Near the middle of this binding site, a phenylalanine sits in a proline-rich loop, with a tyrosine before it and a proline after it. It belongs to COX assembly mitochondrial protein from Chytridiomycetes, and the sequence used here may be one domain of that protein. The binder is a 94-residue minibinder, a small helical protein.

Target sequence: MSALKQPPAPAVAASSEDSTLPPYFPLKLRKCAQVADTFFACFEKESFPNGDPAVGRKAVATCAEPLAAYKACMEKFVGPRAERR

Starting binder sequence: QNNAGLSAAERAAKYRRELRQSMKLIGQMIKNSENLLNILKIELADDESPDTRAKLAEAQSMLDRLKRMFARQTGVDQSFHLIAKMDRVLRQLQ

Co-folded model of the target and the binder:
Amino acid sequence: MSALKQPPAPAVAASSEDSTLPPYFPLKLRKCAQVADTFFACFEKESFPNGDPAVGRKAVATCAEPLAAYKACMEKFVGPRAERR
Amino acid sequence: QNNAGLSAAERAAKYRRELRQSMKLIGQMIKNSENLLNILKIELADDESPDTRAKLAEAQSMLDRLKRMFARQTGVDQSFHLIAKMDRVLRQLQ
Repeated sequence: MSALKQPPAPAVAASSEDSTLPPYFPLKLRKCAQVADTFFACFEKESFPNGDPAVGRKAVATCAEPLAAYKACMEKFVGPRAERR
Repeated sequence: QNNAGLSAAERAAKYRRELRQSMKLIGQMIKNSENLLNILKIELADDESPDTRAKLAEAQSMLDRLKRMFARQTGVDQSFHLIAKMDRVLRQLQ
């Protein structure tokens, strides 16, 4: 009953959706240029080669905040509730 | 991720798992960037600007290089950065 009482499996570390790229990456709509360029600059900076095969996956995680902003803007236009220009 | 307690065999296995996860992401990124390049080639087919033609050629060269590195499973960390550079060229065309 309680042998597995819990490693603190912090759910925040288990969410992998923020560590993957959306299917429209690397598209940049003009209406989303600022947030897209912010994310892409973060990713280019954080993905600089350092011998670690995980550097790009870590860069996506490090850039999660600008990635979320990029997604939020792009989803207005390419998602199910897209607004056509 | 505690390397301090791992045998050499366990460290190698961990490295191989990390490599596989990164190759999966690289493959997805290469496919997405190739799809965008193909769309841009169609949309810009009539654009005779030398700058546009040069950027399309540059992006294609980067894509070809990425595909060779992916097939050889080499330069995994370099591949992420090269993808970022290719995508910067593609954004300049959008």

The phenylalanine is Phe25 of the target. Around it lie the rest of the loop from Leu21 to Lys28, the helix residues Asp37, Phe40, Phe43 and Glu44, and a second stretch from Ser47 to Val60. The site therefore mixes greasy surface, exposed backbone and a few charges. In the starting design, helices 1 and 3 of the binder made nearly all the contacts. Met29 packed on Leu21, Phe25 and Phe43, while Asn32 hydrogen-bonded to the backbone of Phe25. At the other end, Asp77 hydrogen-bonded to the backbone of Asn50 and Gly51.

Every structure and every effect on binding described here was computed, not measured. Each trial changed the template, meaning the best design so far by prediction, and a substitution was carried forward only when the template was replaced.

## Trial 1: Y15F/N32H/Q21E

These three substitutions, all on helix 1 of the binder, were together predicted to diminish binding severely, so the template stayed as it was. Tyr15 had packed on the target's Pro53, Gln21 had packed on and hydrogen-bonded to Arg57, and Asn32 had held the backbone of Phe25. With Phe15, Glu21 and His32 in their places, the model could not settle on a dependable placement of the binder. There were no reliable new contacts to compare, so the contacts cannot say which substitution did the harm.

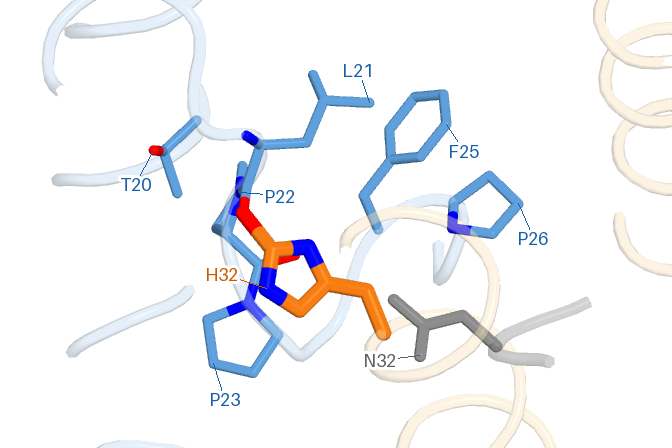
Close-up of N32H with target residues Pro22, Pro23, Phe25 and Pro26; the old side chain is gray, the new one orange and the target's residues blue. In every panel, a dashed line is a polar contact in that particular model; the text follows the consensus of the predictions, so the two can differ.

## Trial 2: D87L

This substitution on helix 3 of the binder improved the modelled interface by a large margin, and Leu87 entered the template. Asp87 had packed only on the target's Pro26; Leu87 packed on Phe25, Pro26 and Phe43. The likely reason is polarity: a charged side chain gains little beside such greasy neighbors, whereas leucine suits them. Nearby, the binder's Phe80 exchanged Phe43 for Val55, and Gln94 gained a hydrogen bond to the backbone of Pro26. Gln78 lost its packing on Pro49.

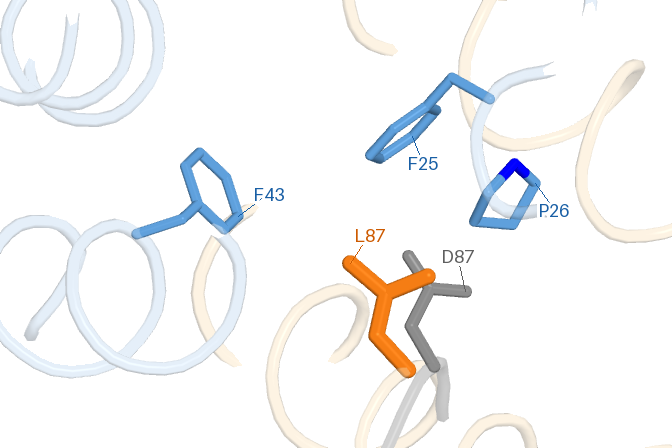
Close-up of D87L, with the old binder laid onto the new pose, beside target residues Phe25, Pro26 and Phe43.

## Trial 3: N32Q

Lengthening this helix 1 side chain was expected to enhance affinity, and Gln32 joined the template. Asn32 had hydrogen-bonded to the backbone of the target's Phe25. Gln32 kept that bond, added one to the backbone of Pro22 and packed on Pro23. Glutamine has the same amide group as asparagine on a longer stem, which probably helped it cover more of the loop. The binder's Gln28 also came to pack on Leu21.

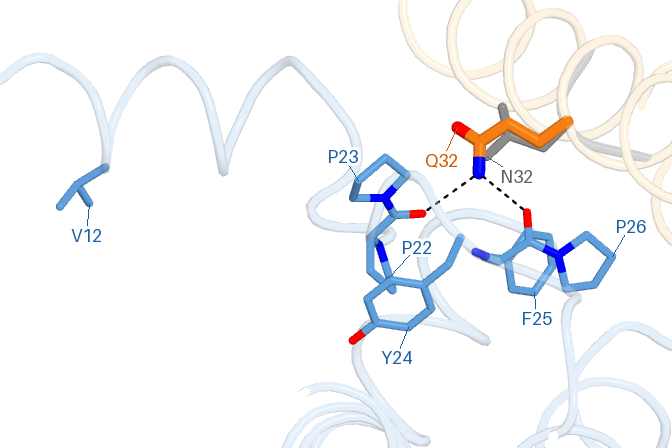
Close-up of N32Q with target residues Pro22, Pro23, Phe25 and Pro26.

## Trial 4: R91A

Cutting this helix 3 arginine back to alanine underperformed the template badly in silico, and Arg91 was kept. Arg91 had formed a salt bridge with the target's Asp37 and packed on Phe40, while its own backbone hydrogen-bonded to Lys28. The variant gave no placement that could be trusted. Alanine carries no charge and could not have kept the salt bridge, which may be part of the reason. The contacts do not show whether that loss alone accounts for so large a drop.

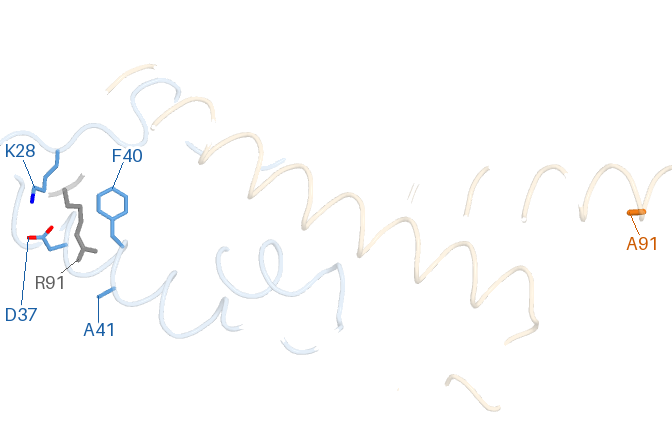
Close-up of R91A, with the variant laid onto the earlier design's pose, beside target residues Lys28, Asp37 and Phe40.

## Trial 5: K24A/Q28R/I39R

Taken together, these helix 1 substitutions left predicted binding essentially unchanged, and none was adopted. Lys24 had been only marginally near the target's Glu17 and Asp18, and Ala24 made no lasting contact. Gln28 gave up its packing on Leu21, and Arg28 merely grazed Thr20. Ile39 had touched nothing consistently, while Arg39 came just within reach of Leu27. Most of these contacts were slight before and after, which may be why so little changed, although small opposing effects could also have cancelled.

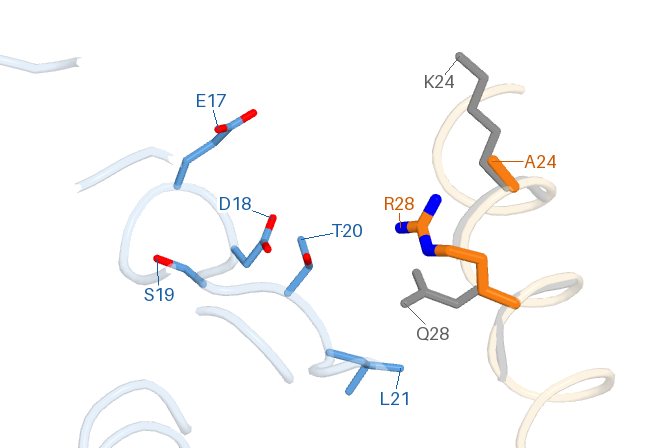
Close-up of Q28R and K24A with target residues Glu17, Asp18, Thr20 and Leu21.

## Trial 6: I39R

Tested alone, this substitution again made no real difference to the modelled interface, so Ile39 stayed. The isoleucine had no steady contact with the target, and Arg39 met Leu27 only at its edge. A position this far out probably has little influence, whether its side chain is greasy or charged.

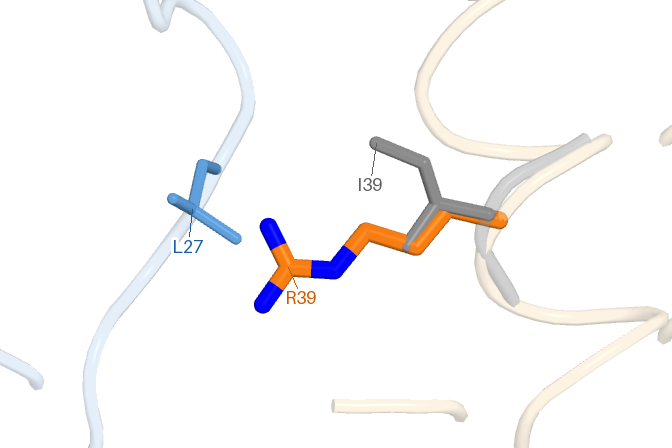
Close-up of I39R with target residue Leu27.

## Trial 7: L87I

Exchanging one greasy side chain for another on helix 3 was predicted to leave binding about level, and the template kept Leu87. Leu87 had packed on the target's Phe25, Pro26 and Phe43; Ile87 held the first two and took Phe40 in place of Phe43. The binder's Phe80 moved the other way, from Val55 to Phe43. Leucine and isoleucine are equal in size and similarly greasy, which plausibly explains the tie.

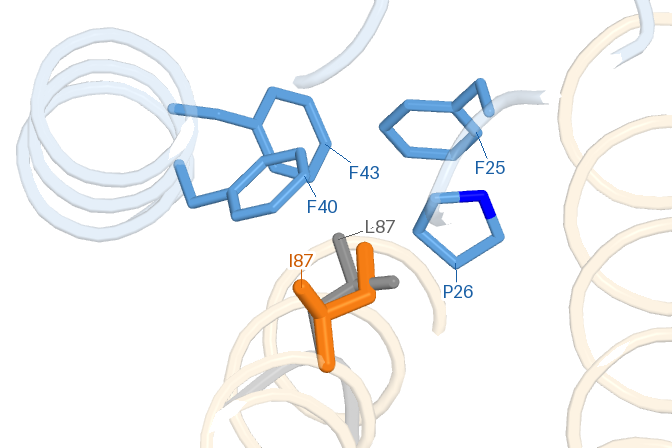
Close-up of L87I with target residues Phe25, Pro26, Phe40 and Phe43.

## Trial 8: Q94M

At the binder's C-terminal end, this substitution neither helped nor hurt in the model, and Gln94 remained. Gln94 had hydrogen-bonded to the backbone of the target's Pro26 and Lys28 while packing on Leu27 and Lys28. Met94 lost both hydrogen bonds but kept the packing. Methionine is long and greasy, so its contact with the loop may have made up for the missing polar ones. Leu87 lost its packing on Phe43.

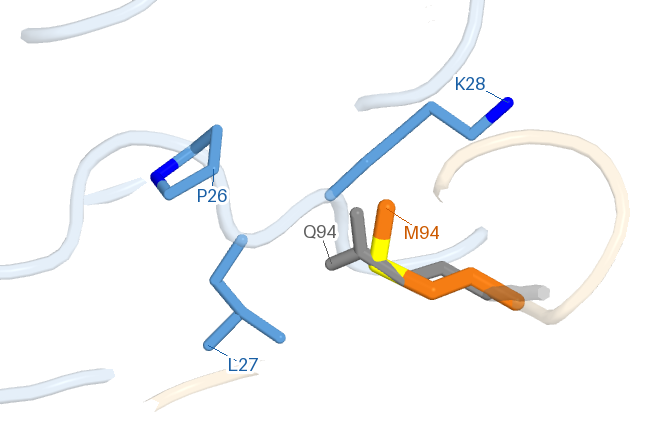
Close-up of Q94M with target residues Pro26, Leu27 and Lys28.

## Trial 9: S22G/I26L/Q32N

This helix 1 combination was expected to reduce affinity, and the template was retained. Ser22 had hydrogen-bonded to the backbone of the target's Pro53; Gly22, with no side chain to do so, was left at the margin of that residue. Neither Ile26 nor Leu26 made steady contact. Asn32 kept the hydrogen bonds to the backbone of Pro22 and Phe25, but packed on Phe25 instead of Pro23. The lost serine bond may have contributed, yet the three changes came together and the blame cannot be divided.

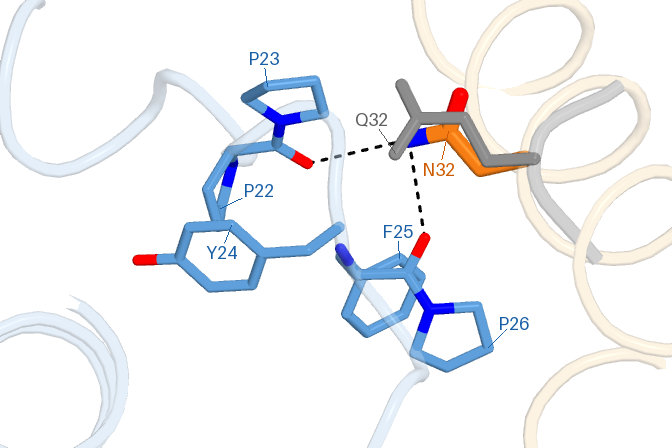
Close-up of Q32N with target residues Pro22, Pro23, Phe25 and Pro26.

## Trial 10: Q32L

With a greasy side chain at this helix 1 position, the modelled interface held level with the template, which kept Gln32. Both hydrogen bonds to the backbone of the target's Pro22 and Phe25 disappeared. In exchange, Leu32 packed on Leu21, Pro23 and Phe25, and the binder's Leu87 gained Phe40. The broader greasy contact probably offset the lost polar one.

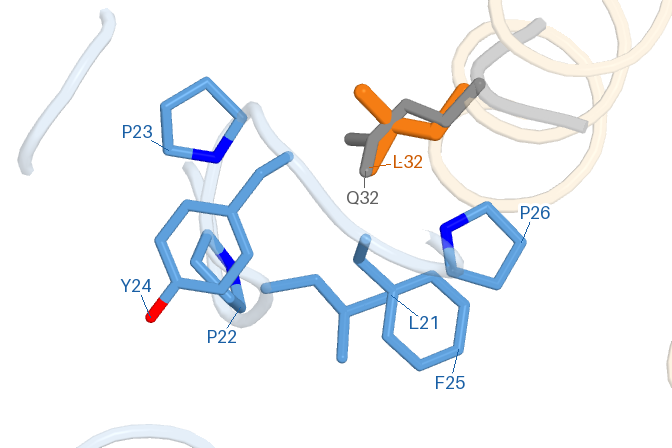
Close-up of Q32L with target residues Leu21, Pro22, Pro23 and Phe25.

## Trial 11: E18D

Shortening this acid on helix 1 had no appreciable effect on predicted binding, and Glu18 stayed. Glu18 had sat near the target's Asp52, an unfavorable pairing of like charges. Asp18 remained near Asp52, though it also packed on Ala54 and formed a salt bridge with Arg57. The persisting repulsion may have offset those gains.

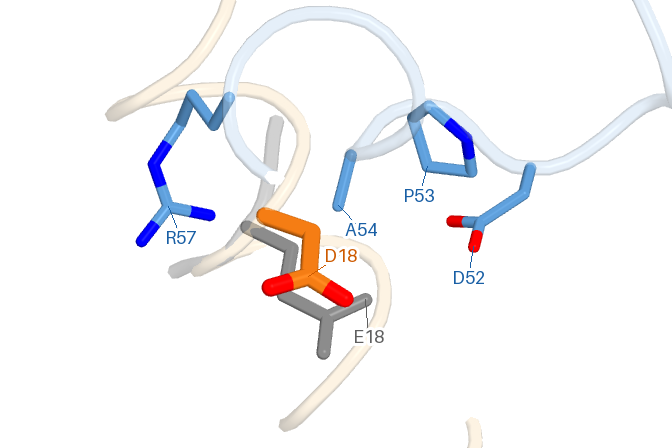
Close-up of E18D with target residues Asp52, Ala54 and Arg57.

## Trial 12: L19R/Q21E/R91A

Together these substitutions outperformed the template in silico, and all three were carried forward. On helix 1, Leu19 had only brushed the target's Pro53, whereas Arg19 packed on it. Glu21 kept its predecessor's packing on Arg57 but not the hydrogen bond. On helix 3, Ala91 gave up the salt bridge with Asp37, yet its backbone still hydrogen-bonded to Lys28 and it packed on Lys28 and Phe40. Gln32 added a hydrogen bond to the backbone of Pro23. Arginine's greater length may explain the firmer contact with Pro53, but the source of the overall gain is not isolated. R91A had done badly alone in Trial 4, and the contacts do not explain why it was tolerated here.

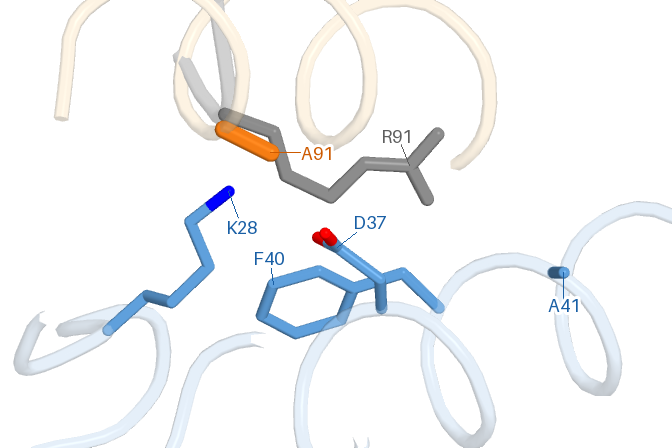
Close-up of R91A with target residues Lys28, Asp37 and Phe40.

## Trial 13: Y15W

Trading one aromatic side chain for a larger one on helix 1 left the modelled interface about as good as before, and Tyr15 was kept. Both Tyr15 and Trp15 packed on the target's Pro53. Their shared flat, aromatic character probably explains the similar result. The binder's Glu18 lost its packing on Ala54.

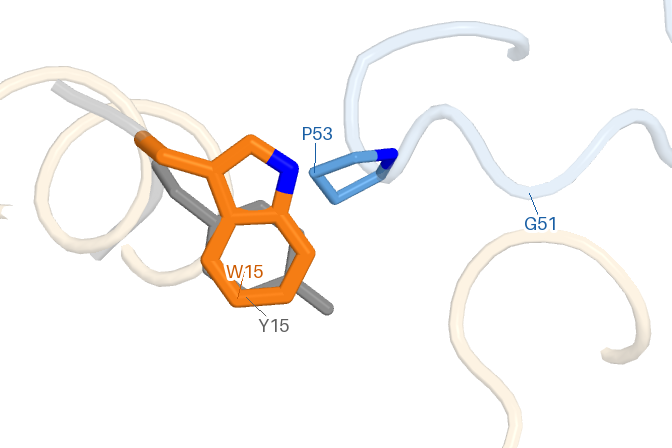
Close-up of Y15W with target residues Gly51 and Pro53.

## Trial 14: Q32N/L87N/A91R

This combination was predicted to diminish binding drastically, and none of it was adopted. Asn32 lost the packing on the target's Pro23 and the hydrogen bond to the backbone of Pro22. Asn87 kept only Pro26, without Phe25 or Phe43. Arg91 regained the salt bridge with Asp37, but sat close to the like-charged Lys28. The binder's Gln28 also let go of Leu21. A polar side chain at 87 suits the greasy patch poorly and may have weighed heavily, though no single change can be held responsible.

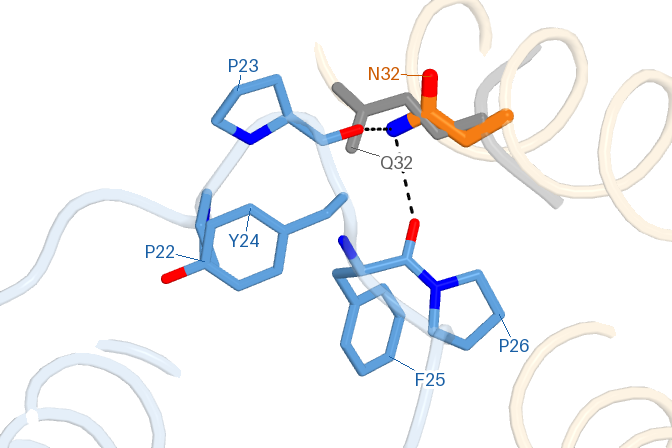
Close-up of Q32N with target residues Pro22, Pro23, Phe25 and Pro26.

## Trial 15: R19K

Swapping one positive side chain for another on helix 1 brought no meaningful change in predicted binding, so Arg19 remained. Arg19 had packed on the target's Pro53, which Lys19 met only lightly. The binder's Ser22 exchanged its packing on Arg57 for a hydrogen bond to it. With charge preserved and the contact at 19 modest to begin with, a near tie is unsurprising.

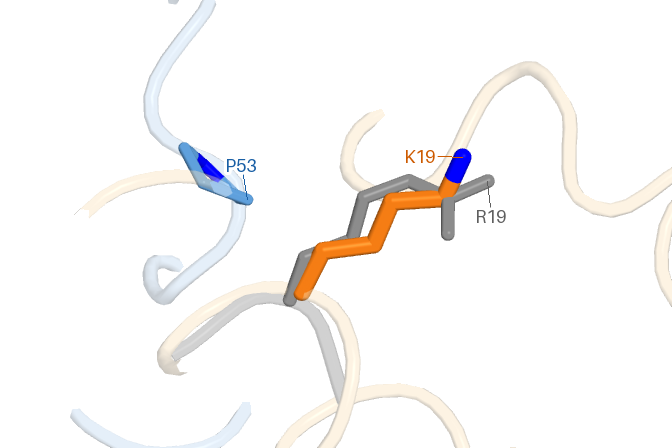
Close-up of R19K with target residue Pro53.

## Trial 16: H81F

Replacing this helix 3 histidine with phenylalanine kept the modelled interface on a par with the template, which held on to His81. Both side chains packed on the target's Phe48 and Pro49. Each is a flat aromatic ring, which likely explains the even result. Elsewhere, Gln28 lost its hydrogen bond to the backbone of Leu21.

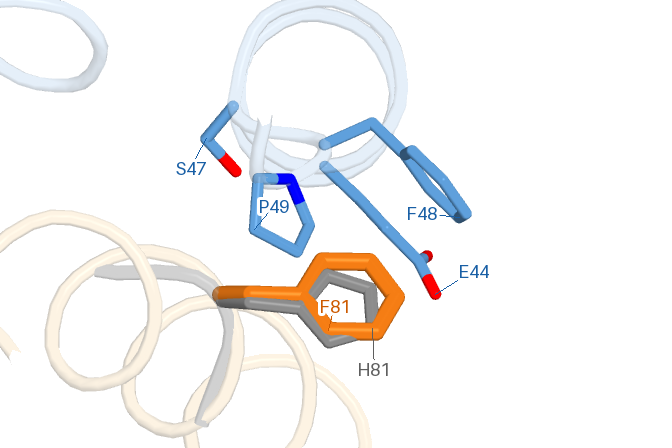
Close-up of H81F with target residues Phe48 and Pro49.

## Trial 17: A84Q

Enlarging this small helix 3 residue made the modelled interface deteriorate sharply, and Ala84 was retained. Ala84 had packed on the target's Phe43 and Glu44; Gln84 made no steady contact, and the whole binder shifted. In the new pose Leu25 lost Leu21, while Ile26 picked up Phe43. The longer, polar glutamine probably could not fit where alanine had lain close to the target.

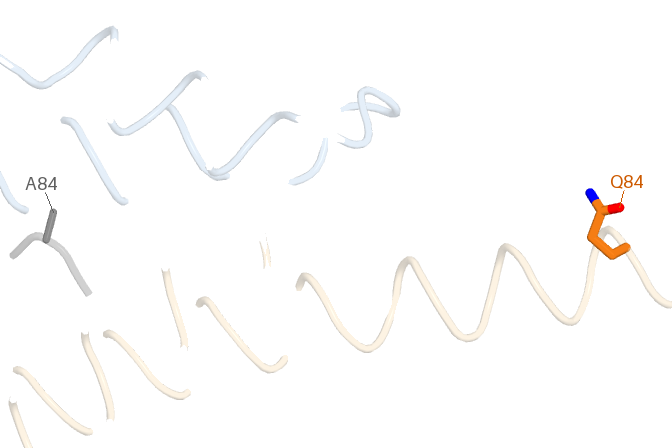
Close-up of A84Q, with the old binder laid onto the new pose; no target residue is close enough to be drawn.

## Trial 18: E21Q

Restoring the original glutamine on helix 1 gave a predicted interface equivalent to the template's, and Glu21 stayed. Gln21 regained the hydrogen bond to the target's Arg57 and kept the packing, while Glu18 lost Ala54 and Gln28 lost its packing on Leu21. Both side chains are polar and nearly the same size, so either could plausibly serve beside Arg57.

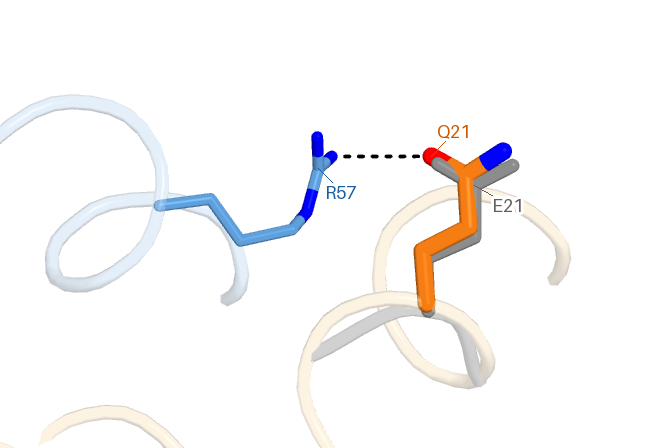
Close-up of E21Q with target residue Arg57.

## The final design

The overall best was the template set in Trial 12. It carries L19R, Q21E, N32Q, D87L and R91A, and it was predicted to bind far better than the starting design.

Final binder sequence: QNNAGLSAAERAAKYRRERRESMKLIGQMIKQSENLLNILKIELADDESPDTRAKLAEAQSMLDRLKRMFARQTGVDQSFHLIAKMLRVLAQLQ

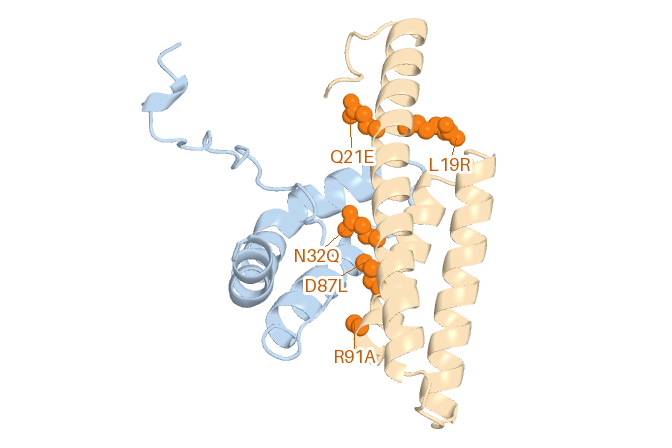
The whole final complex, with the target pale blue, the binder pale orange and the side chains that differ from the start shown as orange spheres.

## What this target wants from a binder

The predictions favor a greasy side chain at binder position 87, facing Phe25, Pro26 and Phe43. Leucine and isoleucine did equally well there. Aspartate was much poorer, and asparagine appeared only in a combination that failed badly. Position 84, against Phe43 and Glu44, favors something small: alanine fits, and glutamine was strongly disfavored.

Along the proline-rich loop, position 32 favors a side chain long enough to cover it. Glutamine improved on asparagine, and leucine matched glutamine, so either backbone hydrogen bonds or greasy packing appear to serve. Going back to asparagine occurred only in combinations that did worse. At 94, glutamine and methionine were likewise interchangeable.

Aromatic side chains suit position 15 against Pro53 and position 81 against Phe48 and Pro49. Beside Arg57, position 21 accepted glutamate or glutamine in the final setting. Position 19 took arginine or lysine equally well, but the benefit of either over leucine was never isolated. Ser22 may be worth keeping for its contacts with Pro53 and Arg57, although its loss was tested only alongside other changes.

Position 91 calls for caution. Alanine was very poor alone, yet formed part of a better combination, so its value seems to depend on its surroundings. Position 39, at the edge, offers little to gain. Asp77, which hydrogen-bonds to the backbone of Asn50 and Gly51, and Lys85 and Arg88, which form salt bridges with Glu44, look useful in the final model but were never varied.

Above all, the predictions advise against placing charge in the greasy patch around Phe25 and bulk where helix 3 lies close to Phe43.